# Minibinder design against a Maritalea DUF2218 domain-containing protein

The binder covered a stretch of β-strands on the target, a DUF2218 domain-containing protein from Maritalea, together with nearby loops and the C-terminal tail. The 94-residue starting design met this surface mainly through helices 1 and 3. All structures and binding outcomes here were computed, not measured.

Target sequence: MKRSTAIFKTEKGERYLGQLVKHFAHKIDAAYEGDKGYIKFEFGTVNLNADHQGLNMLIDALDQEALDRTKKVTENHLVRFAFREELESLDWEDFSFNA

Starting design: MSNEELMKEVRKLLRQMKMIVRRAADARKLITEEERKILKRKFKRARKLAKKIKPDSKEAKKLKRNFEKFSRHLSVTLKVNEALKELKEELGIQ

Folding the sequences together gives this model.
């Protein structure tokens, strides 16, 4: 299991969460309610929460290739939705389960 | 406590917390309320000890950086886990 996290610092986190999840919900298992959501891609899962820091994102994937693919799909769409804030990329932090 | 003793204890607490987080992730399960309480208690202690570590060696500086990275990860993990728990209850899904 590979995991990565990112925070998009914004006051519009709940709006972006809804846009992102809604975009995928027609084709895959994805759902949201208010400030909470998830997207289950074939290659990886994104879990989302919006709060005062912005949009918190946690990715789980089976391997590094799938992790990177999930990061890219998520980031590319969010960059597009957040064009007014000039978002270019997210600071993904990979989690090491090793000490 | 000496700097070496502080570092040893912080490393131990990090390993214990990472084990809890990894078990939940590998099982594809949410962190339980009991696990959350354990994580918060261990984190509070680890944070106090990590602040006392003097950054007087490469190992000490690396440990303090690793602790801060874990701190950010744990914060996001706990927020998202609680949110997903609430969402599943609201939507009636597994």
């Amino acid at each position: 299991m590979k995991r990565s996290t990112a925070i998009f610092k914004t006051e519009k986190g709940e709006r972006y969460l809804g846009q992102l999840v809604k975009h995928f919900a027609h084709k895959i298992d994805a759902a949201y309610e208010g400030d909470k959501g998830y997207i289950k891609f074939e290659f990886g899962t994104v879990n989302l929460n919006a709060d005062h820091q912005g949009l918190n994102m946690l990715i789980d994937a089976l391997d590094q290739e799938a992790l990177d693919r999930t990061k890219k799909v998520t980031e590319n769409h969010l960059v597009r939705f957040a064009f007014r804030e000039e978002l270019e990329s997210l600071d993904w932090e990979d989690f090491s389960f090793n000490a | 406590m000496s700097n070496e003793e502080l570092m040893k204890e912080v490393r131990k607490l990090l390993r214990q917390m990472k084990m809890i987080v990894r078990r939940a992730a590998d099982a594809r399960k949410l962190i339980t309320e009991e696990e959350r309480k354990i994580l918060k208690r261990k984190f509070k202690r680890a944070r106090k000890l990590a602040k006392k570590i003097k950054p007087d060696s490469k190992e000490a500086k690396k440990l303090k950086r690793n602790f801060e990275k874990f701190s950010r990860h744990l914060s996001v993990t706990l927020k998202v886990n609680e949110a997903l728990k609430e969402l599943k209850e609201e939507l009636g899904i597994q």

Each design was compared with the working design, the best up to that point.

## 1. R28Y/A83P

Predicted outcome of R28Y/A83P: a greatly destabilized complex. Loop residue 28 still lay against target M1, but position 83 in helix 3 lost target K36 and N49. Proline lacks the backbone NH that a helix uses for hydrogen bonding, making it the likelier culprit. Neither substitution was kept.

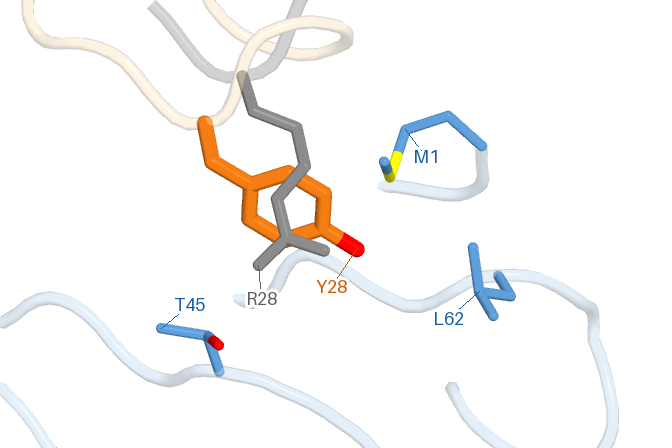
R28Y near target M1, T45 and L62, with the old side chain gray, the new one orange and target residues blue. These views use one predicted model apiece and draw its polar contacts as dashes; the text counts only contacts that most of the models share.

## 2. R22V/K79R

When R22V/K79R was applied, binding was expected to weaken. V22 in helix 1 kept target F97 and added F95. In helix 3, R79 preserved the salt bridge to target D51 but lost lysine's packing there and its hydrogen bond to Q53, suggesting that charge alone was insufficient. The pair was dropped.

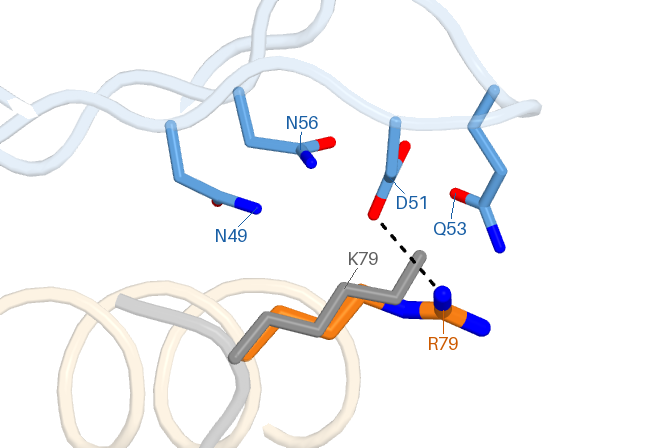
K79R with target N49, D51, Q53 and N56.

## 3. H73W/K79N

With the working design as the baseline, H73W/K79N sharply lowered predicted affinity. The large W73 ring in helix 3 added target T5, E93 and F97 to histidine's R3 and F95. Short, neutral N79, however, gave up the D51 salt bridge and Q53 hydrogen bond, which may have outweighed that gain. Both were discarded.

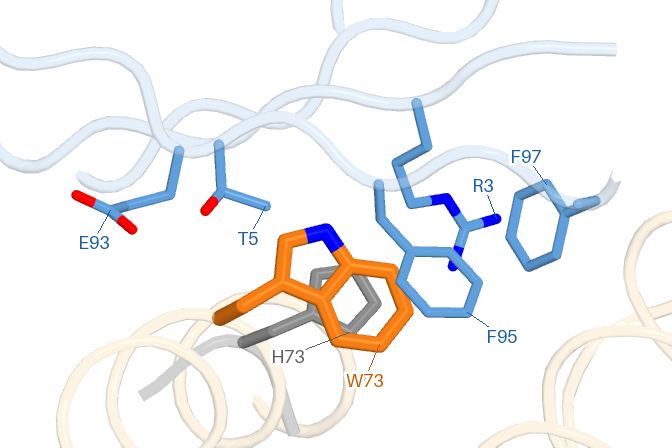
H73W among target R3, T5, E93, F95 and F97.

## 4. K18S/A83L

Upon K18S/A83L, the modelled complex formed far less readily. K18 in helix 1 had hydrogen-bonded to the backbone of target S96 and N98, whereas the shorter serine only touched F97. L83 retained target K36 and N49, though its bulk may have shifted helix 3, since binder V76 lost target T5 and I7. The starting design stayed in place.

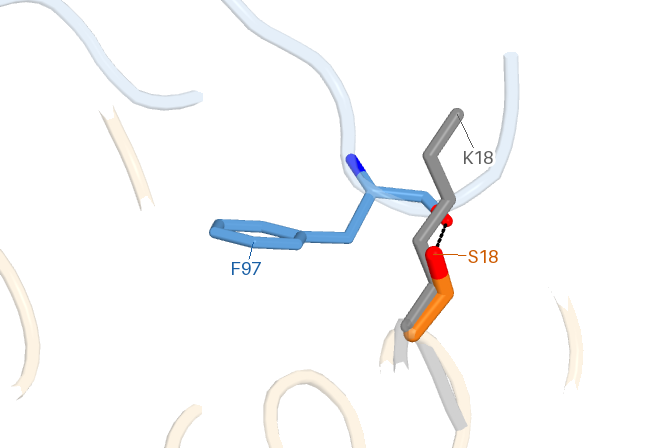
K18S beside target F97, with the old binder overlaid on the new pose.

## 5. H73F/L91F/Q94R

Predicted outcome of H73F/L91F/Q94R: a more stable complex. F73 kept target R3 and F95 and added T5, plausibly because a less polar ring suited this partly aromatic patch. Near the end of helix 3, F91 lay against target E33, where leucine had only grazed A31. The previously unengaged terminal position, now R94, formed a salt bridge with target D29, albeit near the like-charged K40. Credit could not be divided, and all three entered the working design.

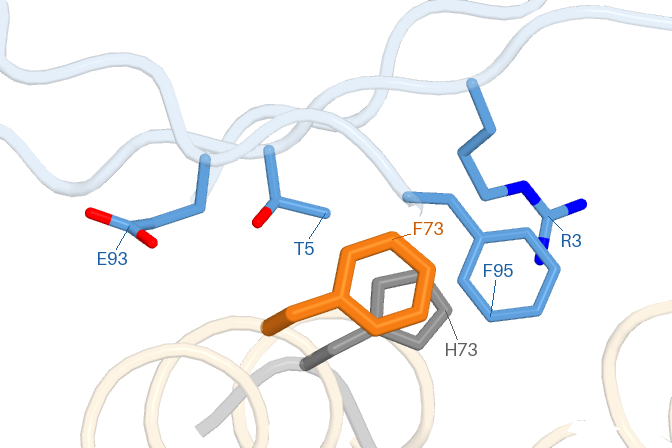
H73F with target R3, T5, E93 and F95.

## 6. N66L/V76M/L84T

When N66L/V76M/L84T was applied, binding was expected to weaken greatly, and the binder could not be placed reliably. These helix 3 positions had contacted target A99 (from 66), T5 and N56 (from 76), and N47 (from 84). Methionine may have been too long to replace valine against the strands, but no new contacts were available to check. The set was rejected.

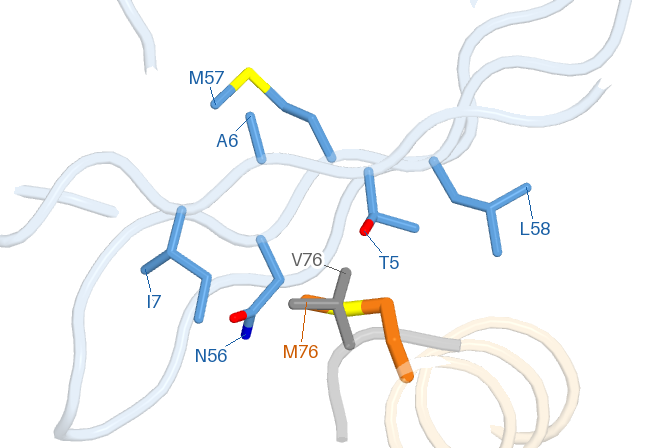
V76M near target T5, I7, N56 and L58.

## 7. K18T/I93M

Against the working design, K18T/I93M lowered predicted affinity. Loop residue M93 touched target Y38 as isoleucine had. T18 retained only target F95, losing S96, F97 and the backbone hydrogen bonds to S96 and N98. As with serine, a short side chain apparently could not secure the tail. Neither was retained.

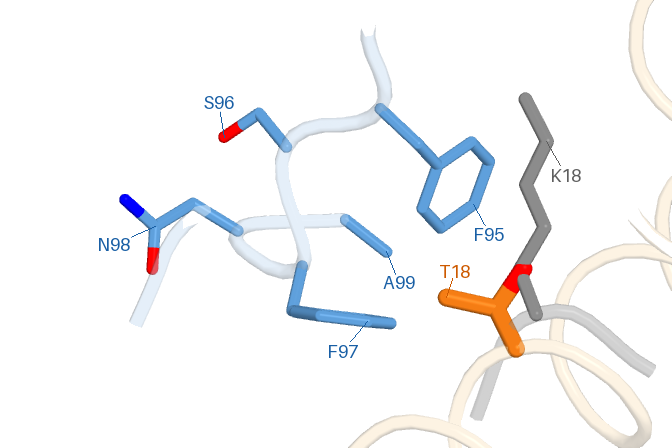
K18T alongside target residues F95 to A99.

## 8. R28P/R72L/E90L

Upon R28P/R72L/E90L, the modelled complex formed much less readily. P28 lost target M1, and L72 in helix 3, having no charge, forfeited the salt bridge to target E93. Further along that helix, L90 gained contact with target E33, evidently too little to compensate. All three were set aside.

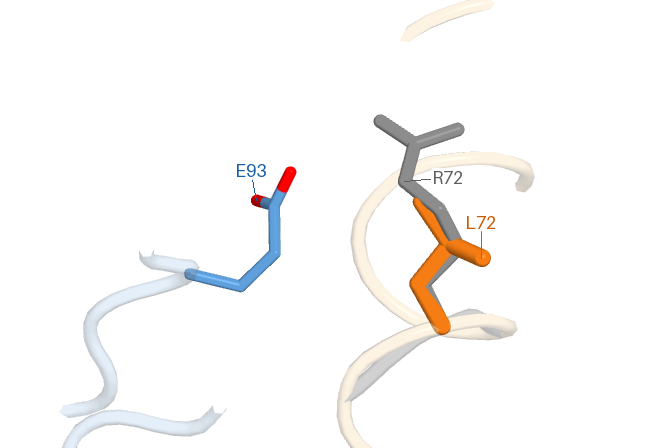
R72L beside target E93.

## 9. F70L/L84V

Predicted outcome of F70L/L84V: a strongly destabilized complex. L70 in helix 3 actually engaged target F95 more than phenylalanine had, and V84 kept target N47. Binder V76 and T77 lost target N56 and L58, respectively. Valine's poor helix propensity may have contributed, but the local contacts did not explain so large a drop. The working design was unchanged.

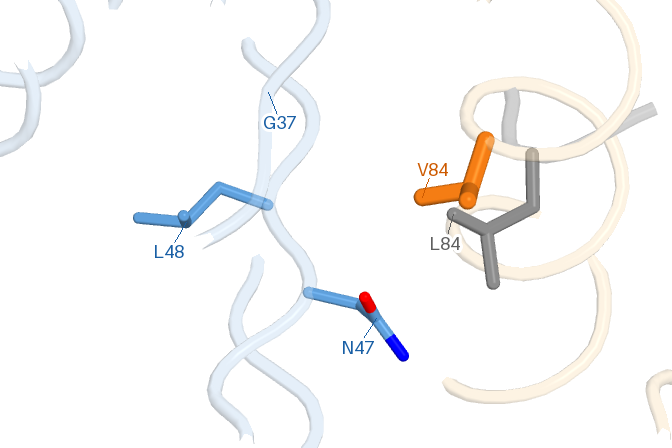
L84V near target G37, N47 and L48.

## 10. F73R/V80S/L87Y

When F73R/V80S/L87Y was applied, binding was expected to weaken severely, with no dependable placement of the binder. F73 had covered target R3, T5 and F95; V80 had covered N47, N56 and L58; and L87 had covered K36 and G37. Putting a positive charge near R3, a small polar group over L58 and a bulky ring over G37 could each have disrupted this face of helix 3. None was kept.

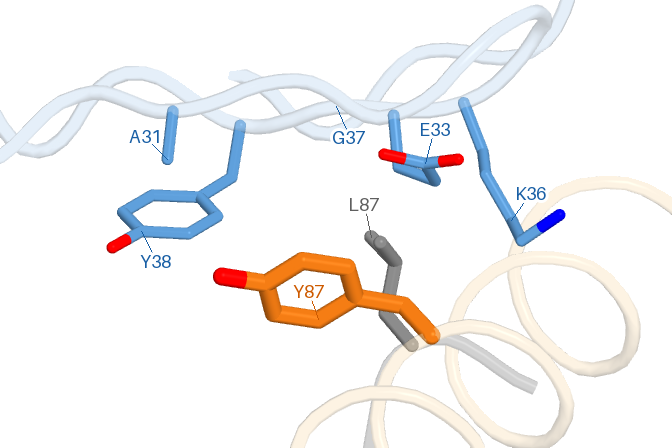
L87Y near target E33, K36, G37 and Y38, with the variant overlaid on the earlier design's pose.

## 11. A25V/L84K

Relative to the working design, A25V/L84K raised predicted affinity. Alanine in helix 1 had only brushed target M1 and R3, while valine settled against both, probably filling a small gap. K84 kept target N47, and its polar tip may have suited that surface. Binder F73 also gained target E93. Both substitutions were carried forward, their separate effects unresolved.

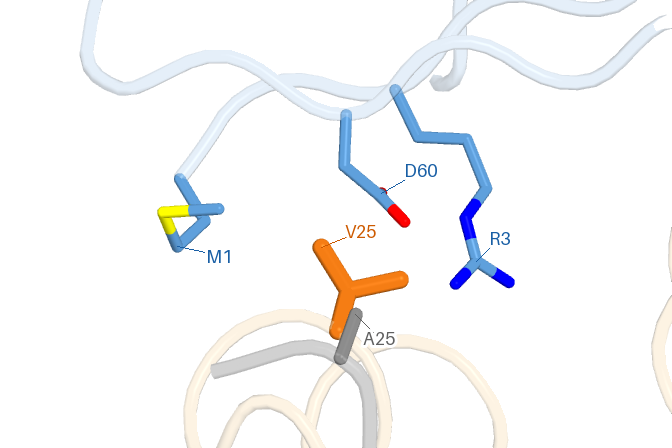
A25V with target M1, R3 and D60.

## 12. M19K/N66R

Upon M19K/N66R, the modelled complex formed about as readily. K19 in helix 1 loosened methionine's hydrophobic contact with target F97. R66 reached target A99 and hydrogen-bonded to its backbone, where asparagine had no lasting contact in the working design. The effects may have cancelled, or both been minor. The pair was not adopted.

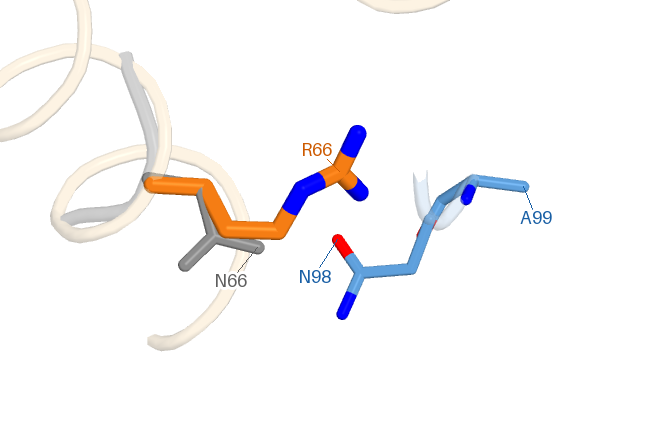
N66R near target N98 and A99.

## 13. V25K/T77Y/L87E

Predicted outcome of V25K/T77Y/L87E: a far less stable complex. K25 only skimmed target M1 and R3, while Y77 in helix 3 still met target L58. E87 lost leucine's snug contact with target K36 and G37 and formed no salt bridge. Replacing two hydrophobic residues with charged ones probably cost packing. The set was discarded.

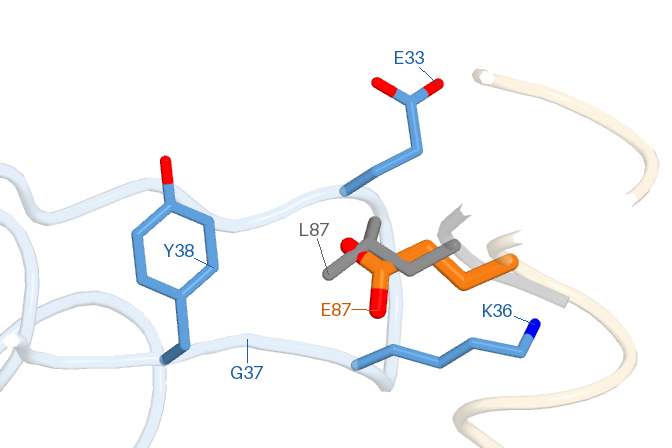
L87E with target E33, K36, G37 and Y38.

## 14. R72T/V76Y

When R72T/V76Y was applied, binding was expected to weaken greatly, and the binder's position became uncertain. Threonine could not supply R72's salt bridge to target E93, and tyrosine may have crowded the space valine occupied against target T5 and N56. This echoed designs 8 and 6, though neither position was ever changed alone. Both were dropped.

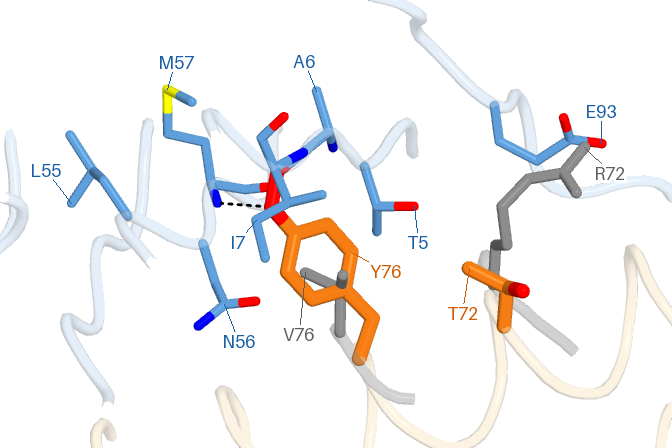
V76Y and R72T near target T5, I7, N56 and E93.

## 15. M19K/N66R/E90R

With the working design as the baseline, M19K/N66R/E90R left predicted affinity about level. K19 again only grazed target F97, and R66 touched A99. E90 had been in marginal contact with target E33 and K36, and R90 made no lasting contact. The similarity to design 12 suggested that charge at position 90 mattered little. None was adopted.

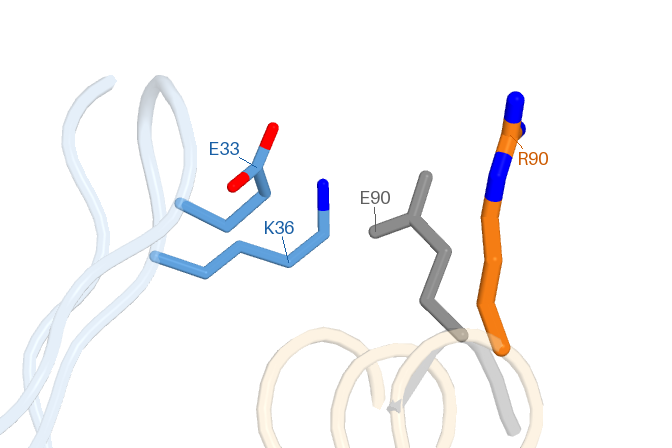
E90R near target E33 and K36.

## 16. K61E/N66R

Upon K61E/N66R, the modelled complex formed about as readily. Neither helix 3 position held a steady target contact before or after, which probably explained the tolerance. Binder K69 gained a salt bridge to target E93 without evident benefit. The working design stood.

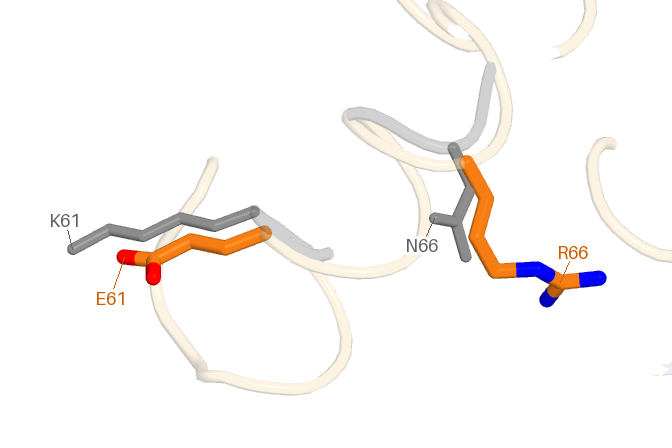
N66R and K61E, with no target residue close enough to be drawn.

## Final design and what the target favored

Design 11 was the best overall, carrying A25V/H73F/L84K/L91F/Q94R. It was predicted to bind better than the starting design, with a confidently modelled interface.

Final sequence: MSNEELMKEVRKLLRQMKMIVRRAVDARKLITEEERKILKRKFKRARKLAKKIKPDSKEAKKLKRNFEKFSRFLSVTLKVNEAKKELKEEFGIR

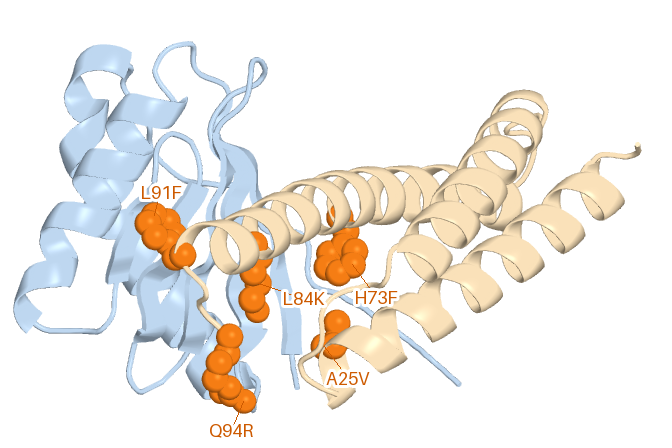
The whole final complex, with the target pale blue, the binder pale orange and side chains that differ from the start as orange spheres.

Because substitutions always came in groups, preferences at single positions remained inferences. Along helix 3, the predictions favored phenylalanine at 73 against target R3, T5 and F95, compact side chains at 76, 80 and 83 against the strands, and leucine at 87 over target K36 and G37. Binder R72 and K79 supplied positive charges for target E93 and D51, with K79 also bonding to Q53.

In helix 1, they favored a long lysine at 18 to reach the backbone of the target's tail, and valine at 25 against target M1 and R3. K84, F91 and R94 arrived in improved designs, although R94's salt bridge was not a steady part of the final interface. Positions 19, 61, 66 and 90 tolerated charged replacements.

The predictions argued against shortening 18, removing the charge at 72 or 79, enlarging 76, placing proline or bulk at 83, and putting charged or polar side chains at 25, 80 or 87.